The target is a carboxypeptidase regulatory-like domain-containing protein from Blastopirellula.

Target sequence: MKTFLLTAAVLLTAVGCGSGDPNQIPVRGSVSYQGQPIDDGFVRFVPSPGVNAPVRVAQIIDGSYELEGRFALSPGAYKIEIEGFEGEDMPLSEPGQVVEQRRQILPAQYNAKSKIDPLTVSQGDSPRELDFELN

Starting minibinder sequence: SAEARAIFEELKKSLDLLERLKEAGVPPAEYAGLEALVERDNAILLERYSDFIRSPEVREEAKEVYRKVHRLLNMPN

Every structure and every verdict on binding here comes from computation, not measurement.

The first design carries Y66L, in helix 4 of the binder, and predicted affinity falls sharply. Tyr66 lies against target Ala58, Gln59 and Ile61 and hydrogen-bonds to the Gln59 backbone, whereas the leucine variant cannot be placed reliably on the target. Leucine is hydrophobic but lacks the reach, flat ring and hydroxyl of tyrosine, any of which may matter. The starting sequence remains the working design.

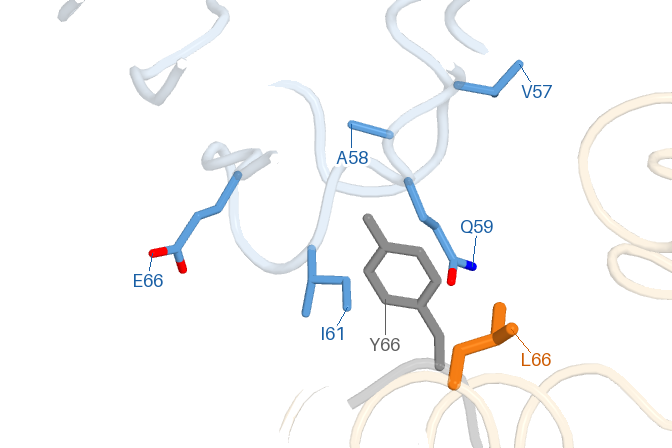
Y66L near target Ala58, Gln59 and Ile61, with the old side chain in gray, the new one in orange and target residues in blue. Dashes in these pictures mark polar contacts in a single prediction; some don't hold up in repeat predictions, and the text doesn't count them.

Combining E57D in a binder loop with L73E in helix 4 gives a poorer predicted binder. Position 57 makes no lasting target contact with either side chain. Leu73 rests on target Arg70 and Phe71; glutamate keeps these contacts, reaches Gly69, and adds a salt bridge to Arg70 and a hydrogen bond to its backbone. Binder Glu35 also engages Arg70, and binder Arg59 pairs with target Asp40, but binder Asn74 loses its bond to the Arg70 backbone. The cost of partly burying a charge may outweigh these gains, though neither change is isolated.

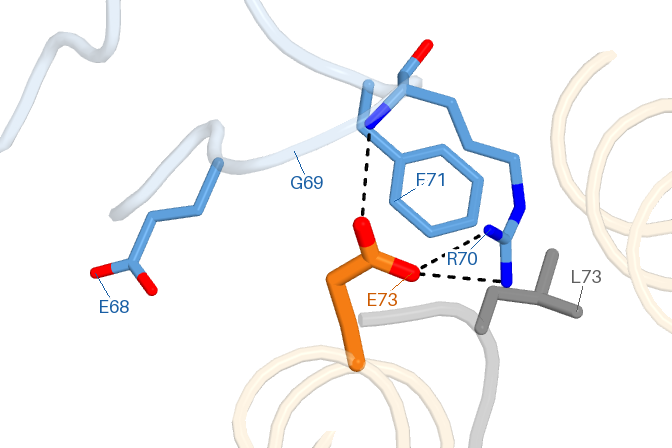
L73E beside target Gly69, Arg70 and Phe71.

With R59I and L73I, both in helix 4, the modelled interaction gets much weaker. No dependable binding arrangement emerges. Binder Arg59 had formed a salt bridge with target Asp89 while lying against the like-charged target Arg102. Isoleucine cannot supply that bridge, and at position 73 its branching near the backbone may fit target Arg70 and Phe71 less well. Either change could be responsible.

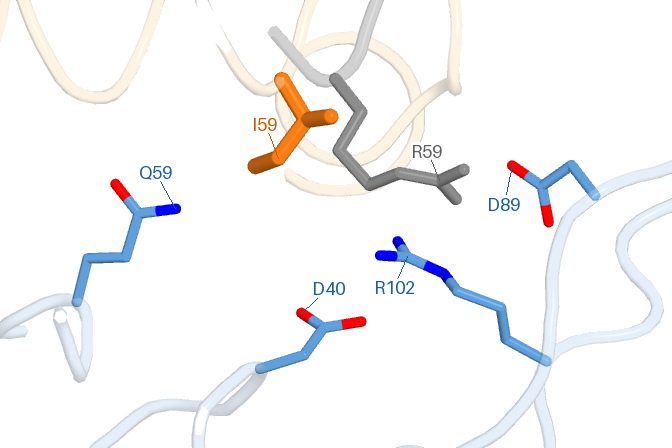
R59I with target Asp40, Asp89 and Arg102.

A62G, also in helix 4, leaves predicted affinity about the same. Alanine and glycine both merely graze target Gln59, so the methyl group appears to contribute little. The change is not kept.

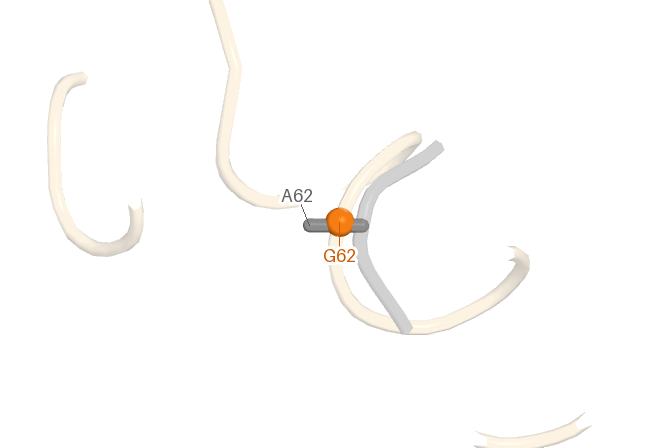
A62G, with no target residue near enough to be drawn.

When E47Q is made in helix 2, predicted affinity rises greatly. Glu47 only brushes target Val55 and Val57, but Gln47 settles against Val55 and hydrogen-bonds to its backbone. The amide can donate a hydrogen bond, which a carboxylate cannot, and a neutral group is probably easier to accommodate beside valines. Although binder Glu39 loses contact with target Phe71, this becomes the working design.

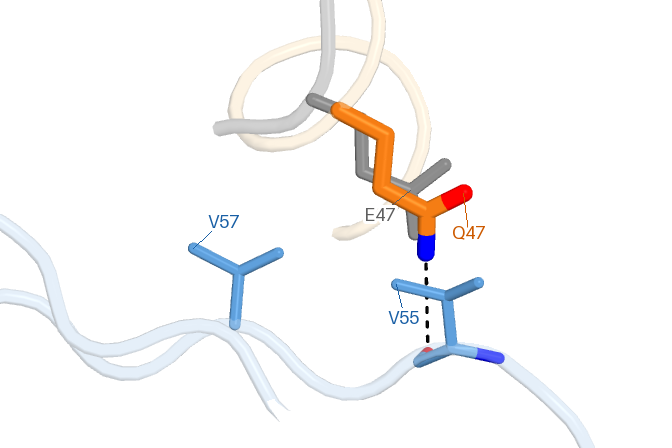
E47Q next to target Val55 and Val57.

S50A in helix 3 together with Y66F is expected to reduce affinity severely. Binder Ser50 had touched target Phe42, and Tyr66 had bonded to the backbone of target Gln59; the variant has no trustworthy placement. Each change removes a hydroxyl, and this design alone cannot say which loss matters more.

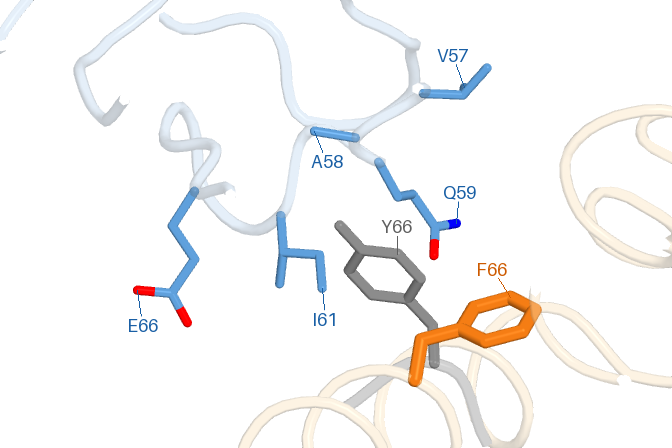
Y66F among target Ala58, Gln59 and Ile61.

The loop change S55A makes no appreciable difference to the modelled interaction. Either side chain has only a glancing contact with target Gln101, suggesting that the hydroxyl is dispensable here. The salt bridge from binder Arg67 to target Asp62 disappears without evident cost. The working design keeps Ser55.

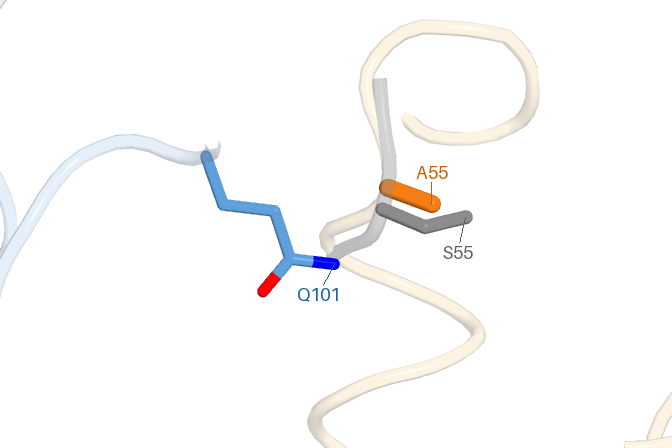
S55A near target Gln101.

Predicted affinity decreases steeply with E39R in helix 2. Binder Glu39 forms a salt bridge with target Arg70, and after the charge reversal the complex is no longer modelled with confidence. The likely reason is that an attraction has become a repulsion between arginines.

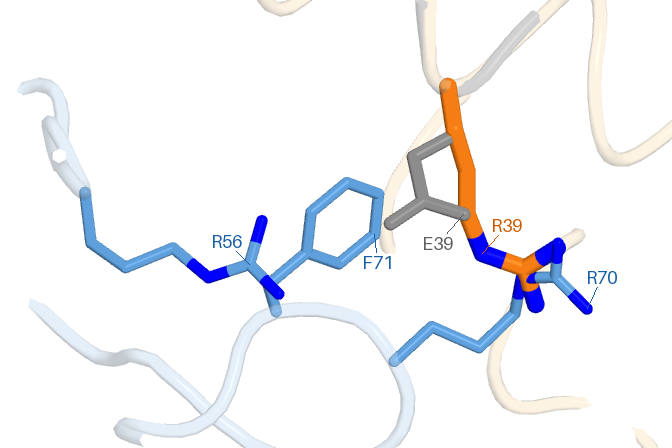
E39R, laid onto the earlier design's pose, with target Arg56, Arg70 and Phe71.

The design bearing Q47N and R59Y is a far poorer predicted binder. Asparagine retains the amide but is one methylene shorter, and it only skims target Val55 and Val57, without the backbone hydrogen bond. Binder Tyr59 touches and hydrogen-bonds to target Asp40, but the salt bridge to target Asp89 is gone, as is the contact of binder Pro56 with Asp89. Both lost reach and lost charge are plausible causes.

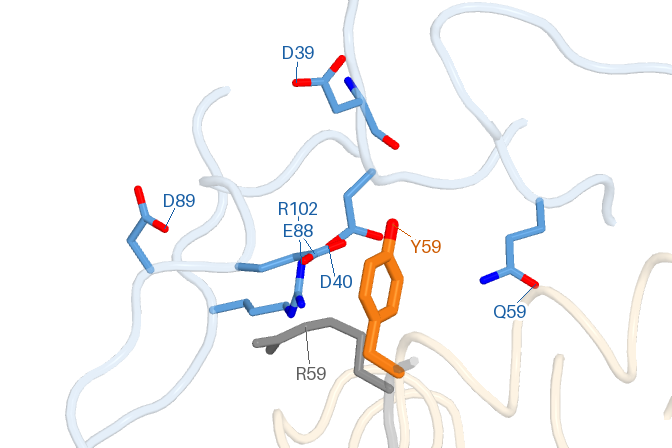
R59Y surrounded by target Asp40, Asp89 and Arg102.

S55H with Y66E makes the modelled interaction much weaker. His55 finds no stable partner, and Glu66 touches only target Gln59, giving up Ala58, Ile61 and the backbone hydrogen bond. Elsewhere, binder Gln47 loses its packing against target Val55, binder Arg59 switches from target Asp89 to Asp40, and binder Leu46 reaches target Gln59. A carboxylate probably suits the partly hydrophobic surface under Tyr66 poorly, although a contribution from histidine cannot be excluded.

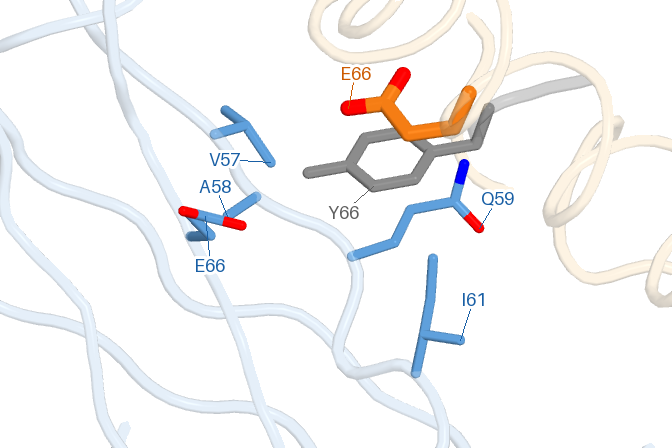
Y66E beside target Ala58, Gln59 and Ile61.

Under L46F in helix 2 and L73F in helix 4, predicted affinity falls a long way. Leu46 had nestled against target Phe42 and Val57, and Leu73 against target Arg70 and Phe71. With both enlarged, the binder's position is uncertain. One or both rigid rings may be too bulky, even though each site offers an aromatic neighbour.

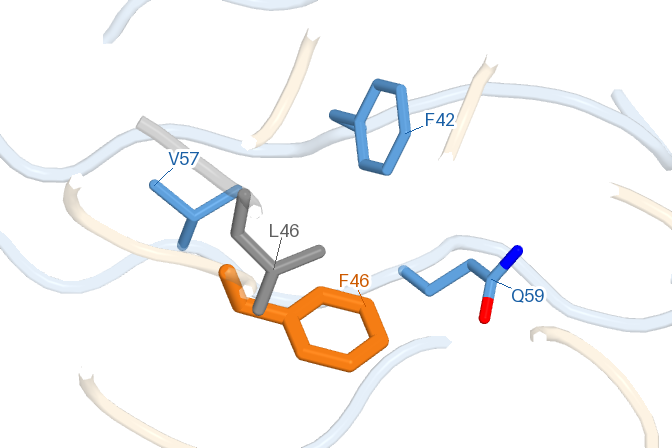
L46F with target Phe42, Val57 and Gln59.

A36G, in helix 2, is expected to reduce affinity. Ala36 makes a marginal contact with target Arg70, and glycine makes no persistent one. So small a loss hardly explains the result; glycine's tendency to destabilize helices may contribute.

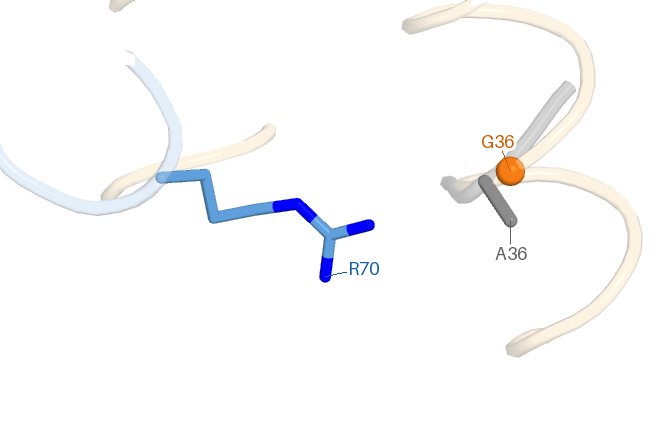
A36G near target Arg70.

With L73Q alone, predicted affinity decreases. Glutamine still lies against target Arg70 and Phe71, while binder Glu39 and Pro56 gain contacts with target Phe71 and Val99, respectively. The contacts therefore do not account for the decline. Taken with the design containing L73E, it suggests that a nonpolar side chain better suits the Phe71 ring and the aliphatic part of Arg70.

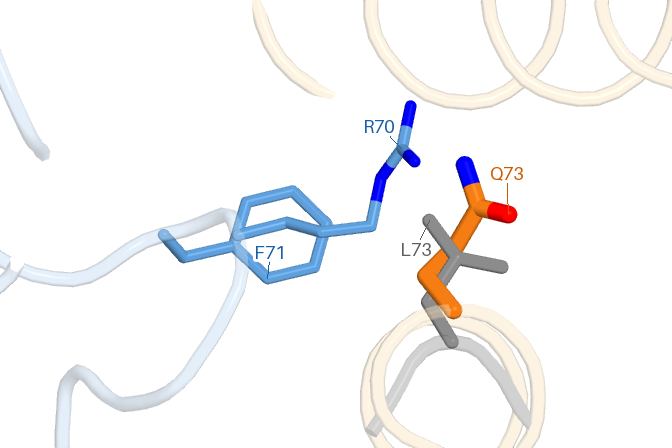
L73Q against target Arg70 and Phe71.

P56A, in the loop before helix 4, yields a better predicted binder. Pro56 touches target Asp89. Alanine keeps that contact, adds target Glu100, and forms a backbone-to-backbone hydrogen bond with it, while binder Arg54 comes to rest on target Gln101. Proline has no backbone NH and restricts the chain's shape, so replacing it may supply a donor or let the loop adjust. P56A joins E47Q in the working design.

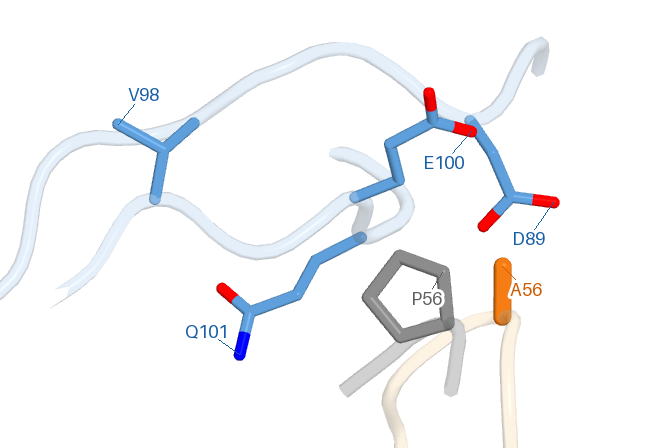
P56A alongside target Asp89, Glu100 and Gln101.

The modelled interaction gets far weaker when E35Y in helix 2 is paired with R59M. In the working design, Glu35 forms a salt bridge with target Arg70, and Arg59 pairs with target Asp40 and Asp89. The variant gives no reliable complex. Both replacements are neutral, so lost charge pairing is a reasonable explanation, but it cannot be assigned to one site.

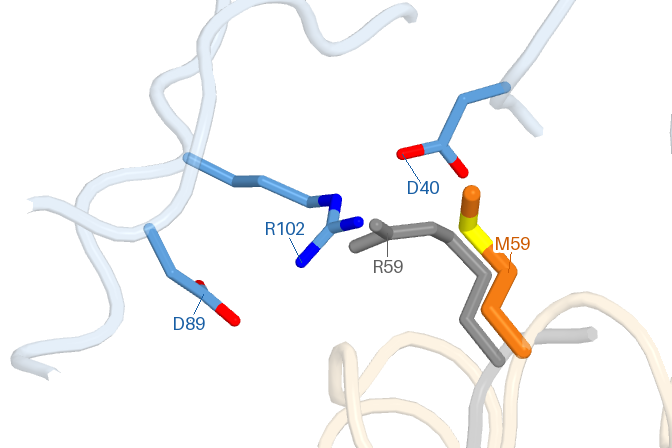
R59M among target Asp40, Asp89 and Arg102.

Y66F is now made by itself, and predicted affinity falls sharply. Phe66 retains only a faint contact with target Gln59, losing the backbone hydrogen bond and the packing against Ala58 and Ile61. Binder Ser50 leaves target Phe42, binder Lys63 approaches the like-charged target Arg102, and binder His70 meets target Glu68. The tyrosine hydroxyl appears to hold the ring in place, and its removal could be enough to explain the earlier result with S50A.

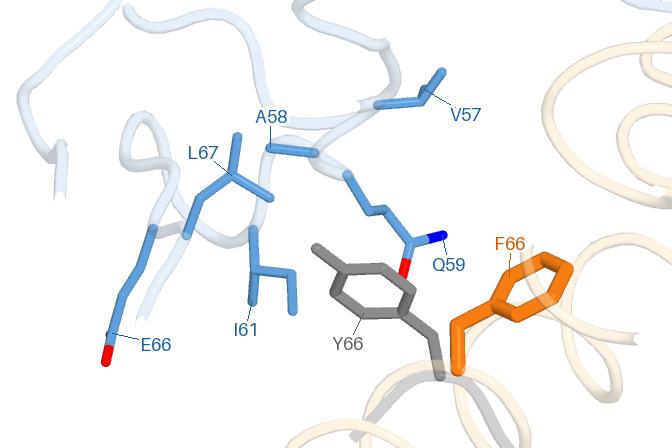
Y66F near target Ala58, Gln59, Ile61 and Leu67.

On its own, L46F is expected to reduce affinity greatly. The ring keeps target Phe42 and Val57 and adds Gln59, but binder Ser50 loses its contact with Phe42. The larger side chain may prop the surfaces apart. This change is damaging even without L73F, whose separate effect remains unknown.

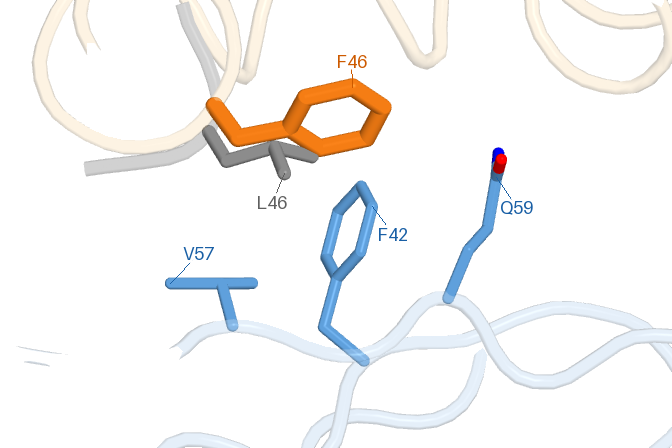
L46F beside target Phe42, Val57 and Gln59.

Y66I produces a much poorer predicted binder. Isoleucine touches only target Gln59 and makes no hydrogen bond to it. The losses spread, with binder Ser50, Arg54 and Asn74 no longer resting on target Phe42, Gln101 and Glu68, respectively. As with leucine and phenylalanine, hydrophobicity alone seems insufficient at this position.

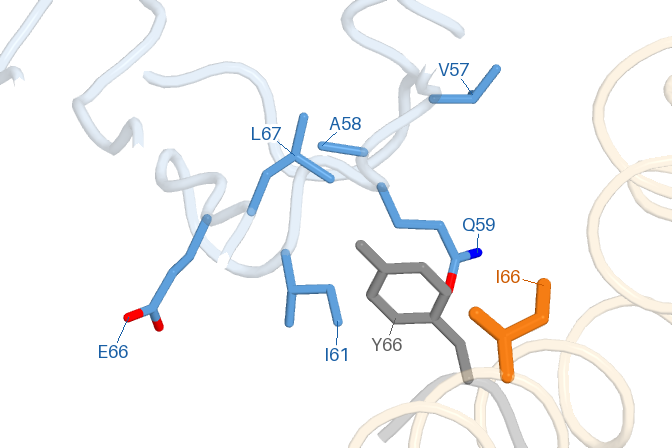
Y66I with target Ala58, Gln59 and Ile61.

With E10R in helix 1 and K63R in helix 4, predicted affinity increases. Position 10 has no sustained target contact before or after. Lys63 leans on target Ile61; arginine preserves this and adds a salt bridge to target Asp40 and a hydrogen bond to the backbone of target Asp39. Binder Leu46 also gains contact with target Gln59. The broad guanidinium group at position 63 is the likelier source of the gain, but E10R is not tested separately and could act through overall charge. Both changes are kept.

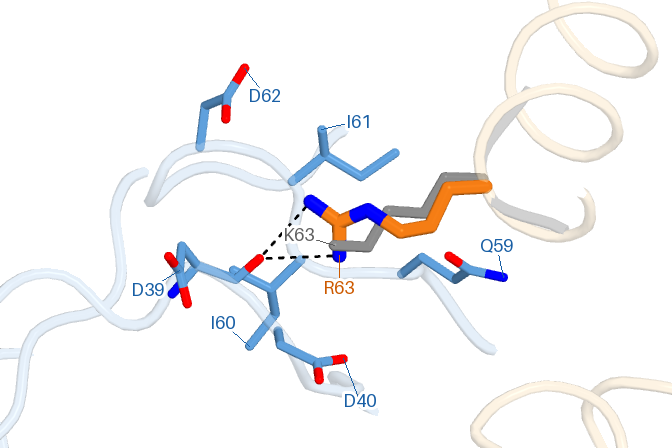
K63R next to target Asp39, Asp40 and Ile61.

The best design overall carries E10R, E47Q, P56A and K63R. It is a far better predicted binder than the starting sequence, and its interface is modelled with confidence.

Final sequence: SAEARAIFERLKKSLDLLERLKEAGVPPAEYAGLEALVERDNAILLQRYSDFIRSAEVREEAREVYRKVHRLLNMPN

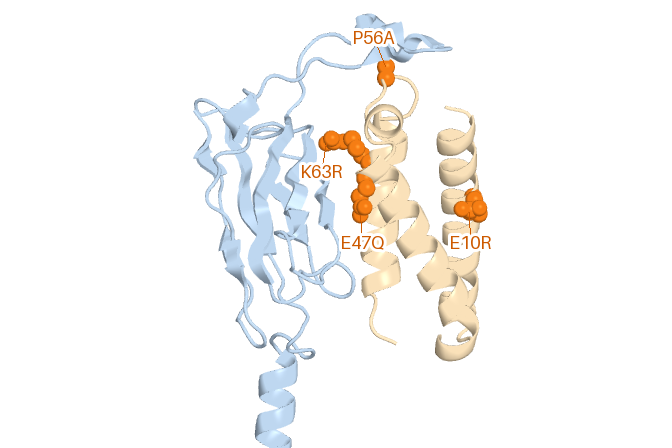
The whole final complex, with the target in pale blue, the binder in pale orange and side chains that differ from the start as orange spheres.

Against this target, the predictions favor closely fitted side chains combined with hydrogen bonds to the target's backbone. The clearest preference is for tyrosine at binder position 66, covering target Ala58, Gln59 and Ile61 and bonding to the Gln59 backbone. Glutamine at position 47 offers a neutral amide long enough to reach the backbone of target Val55, and alanine at 56 is preferred to proline, with a main-chain bond to target Glu100. Leucine is favored at position 46, against target Phe42 and Val57, and at 73, against target Arg70 and Phe71.

Around these contacts, the predictions favor complementary charges. Binder Glu35 and Glu39 face target Arg70, while binder Arg59 and Arg63 face target Asp89 and Asp40. Of these binder positions, only 39 is tested alone, so the case for the others rests on contacts and paired changes. Binder positions 55 and 62 tolerate the small substitutions made there singly.

The predictions disfavor replacing Tyr66, even with phenylalanine, as well as an aromatic ring at binder position 46, a positive charge at 39, a polar side chain at 73 and glycine at 36. Added contacts alone do not ensure higher predicted affinity: each improved design gains a hydrogen bond to the target's backbone while keeping Tyr66, Leu46 and Leu73.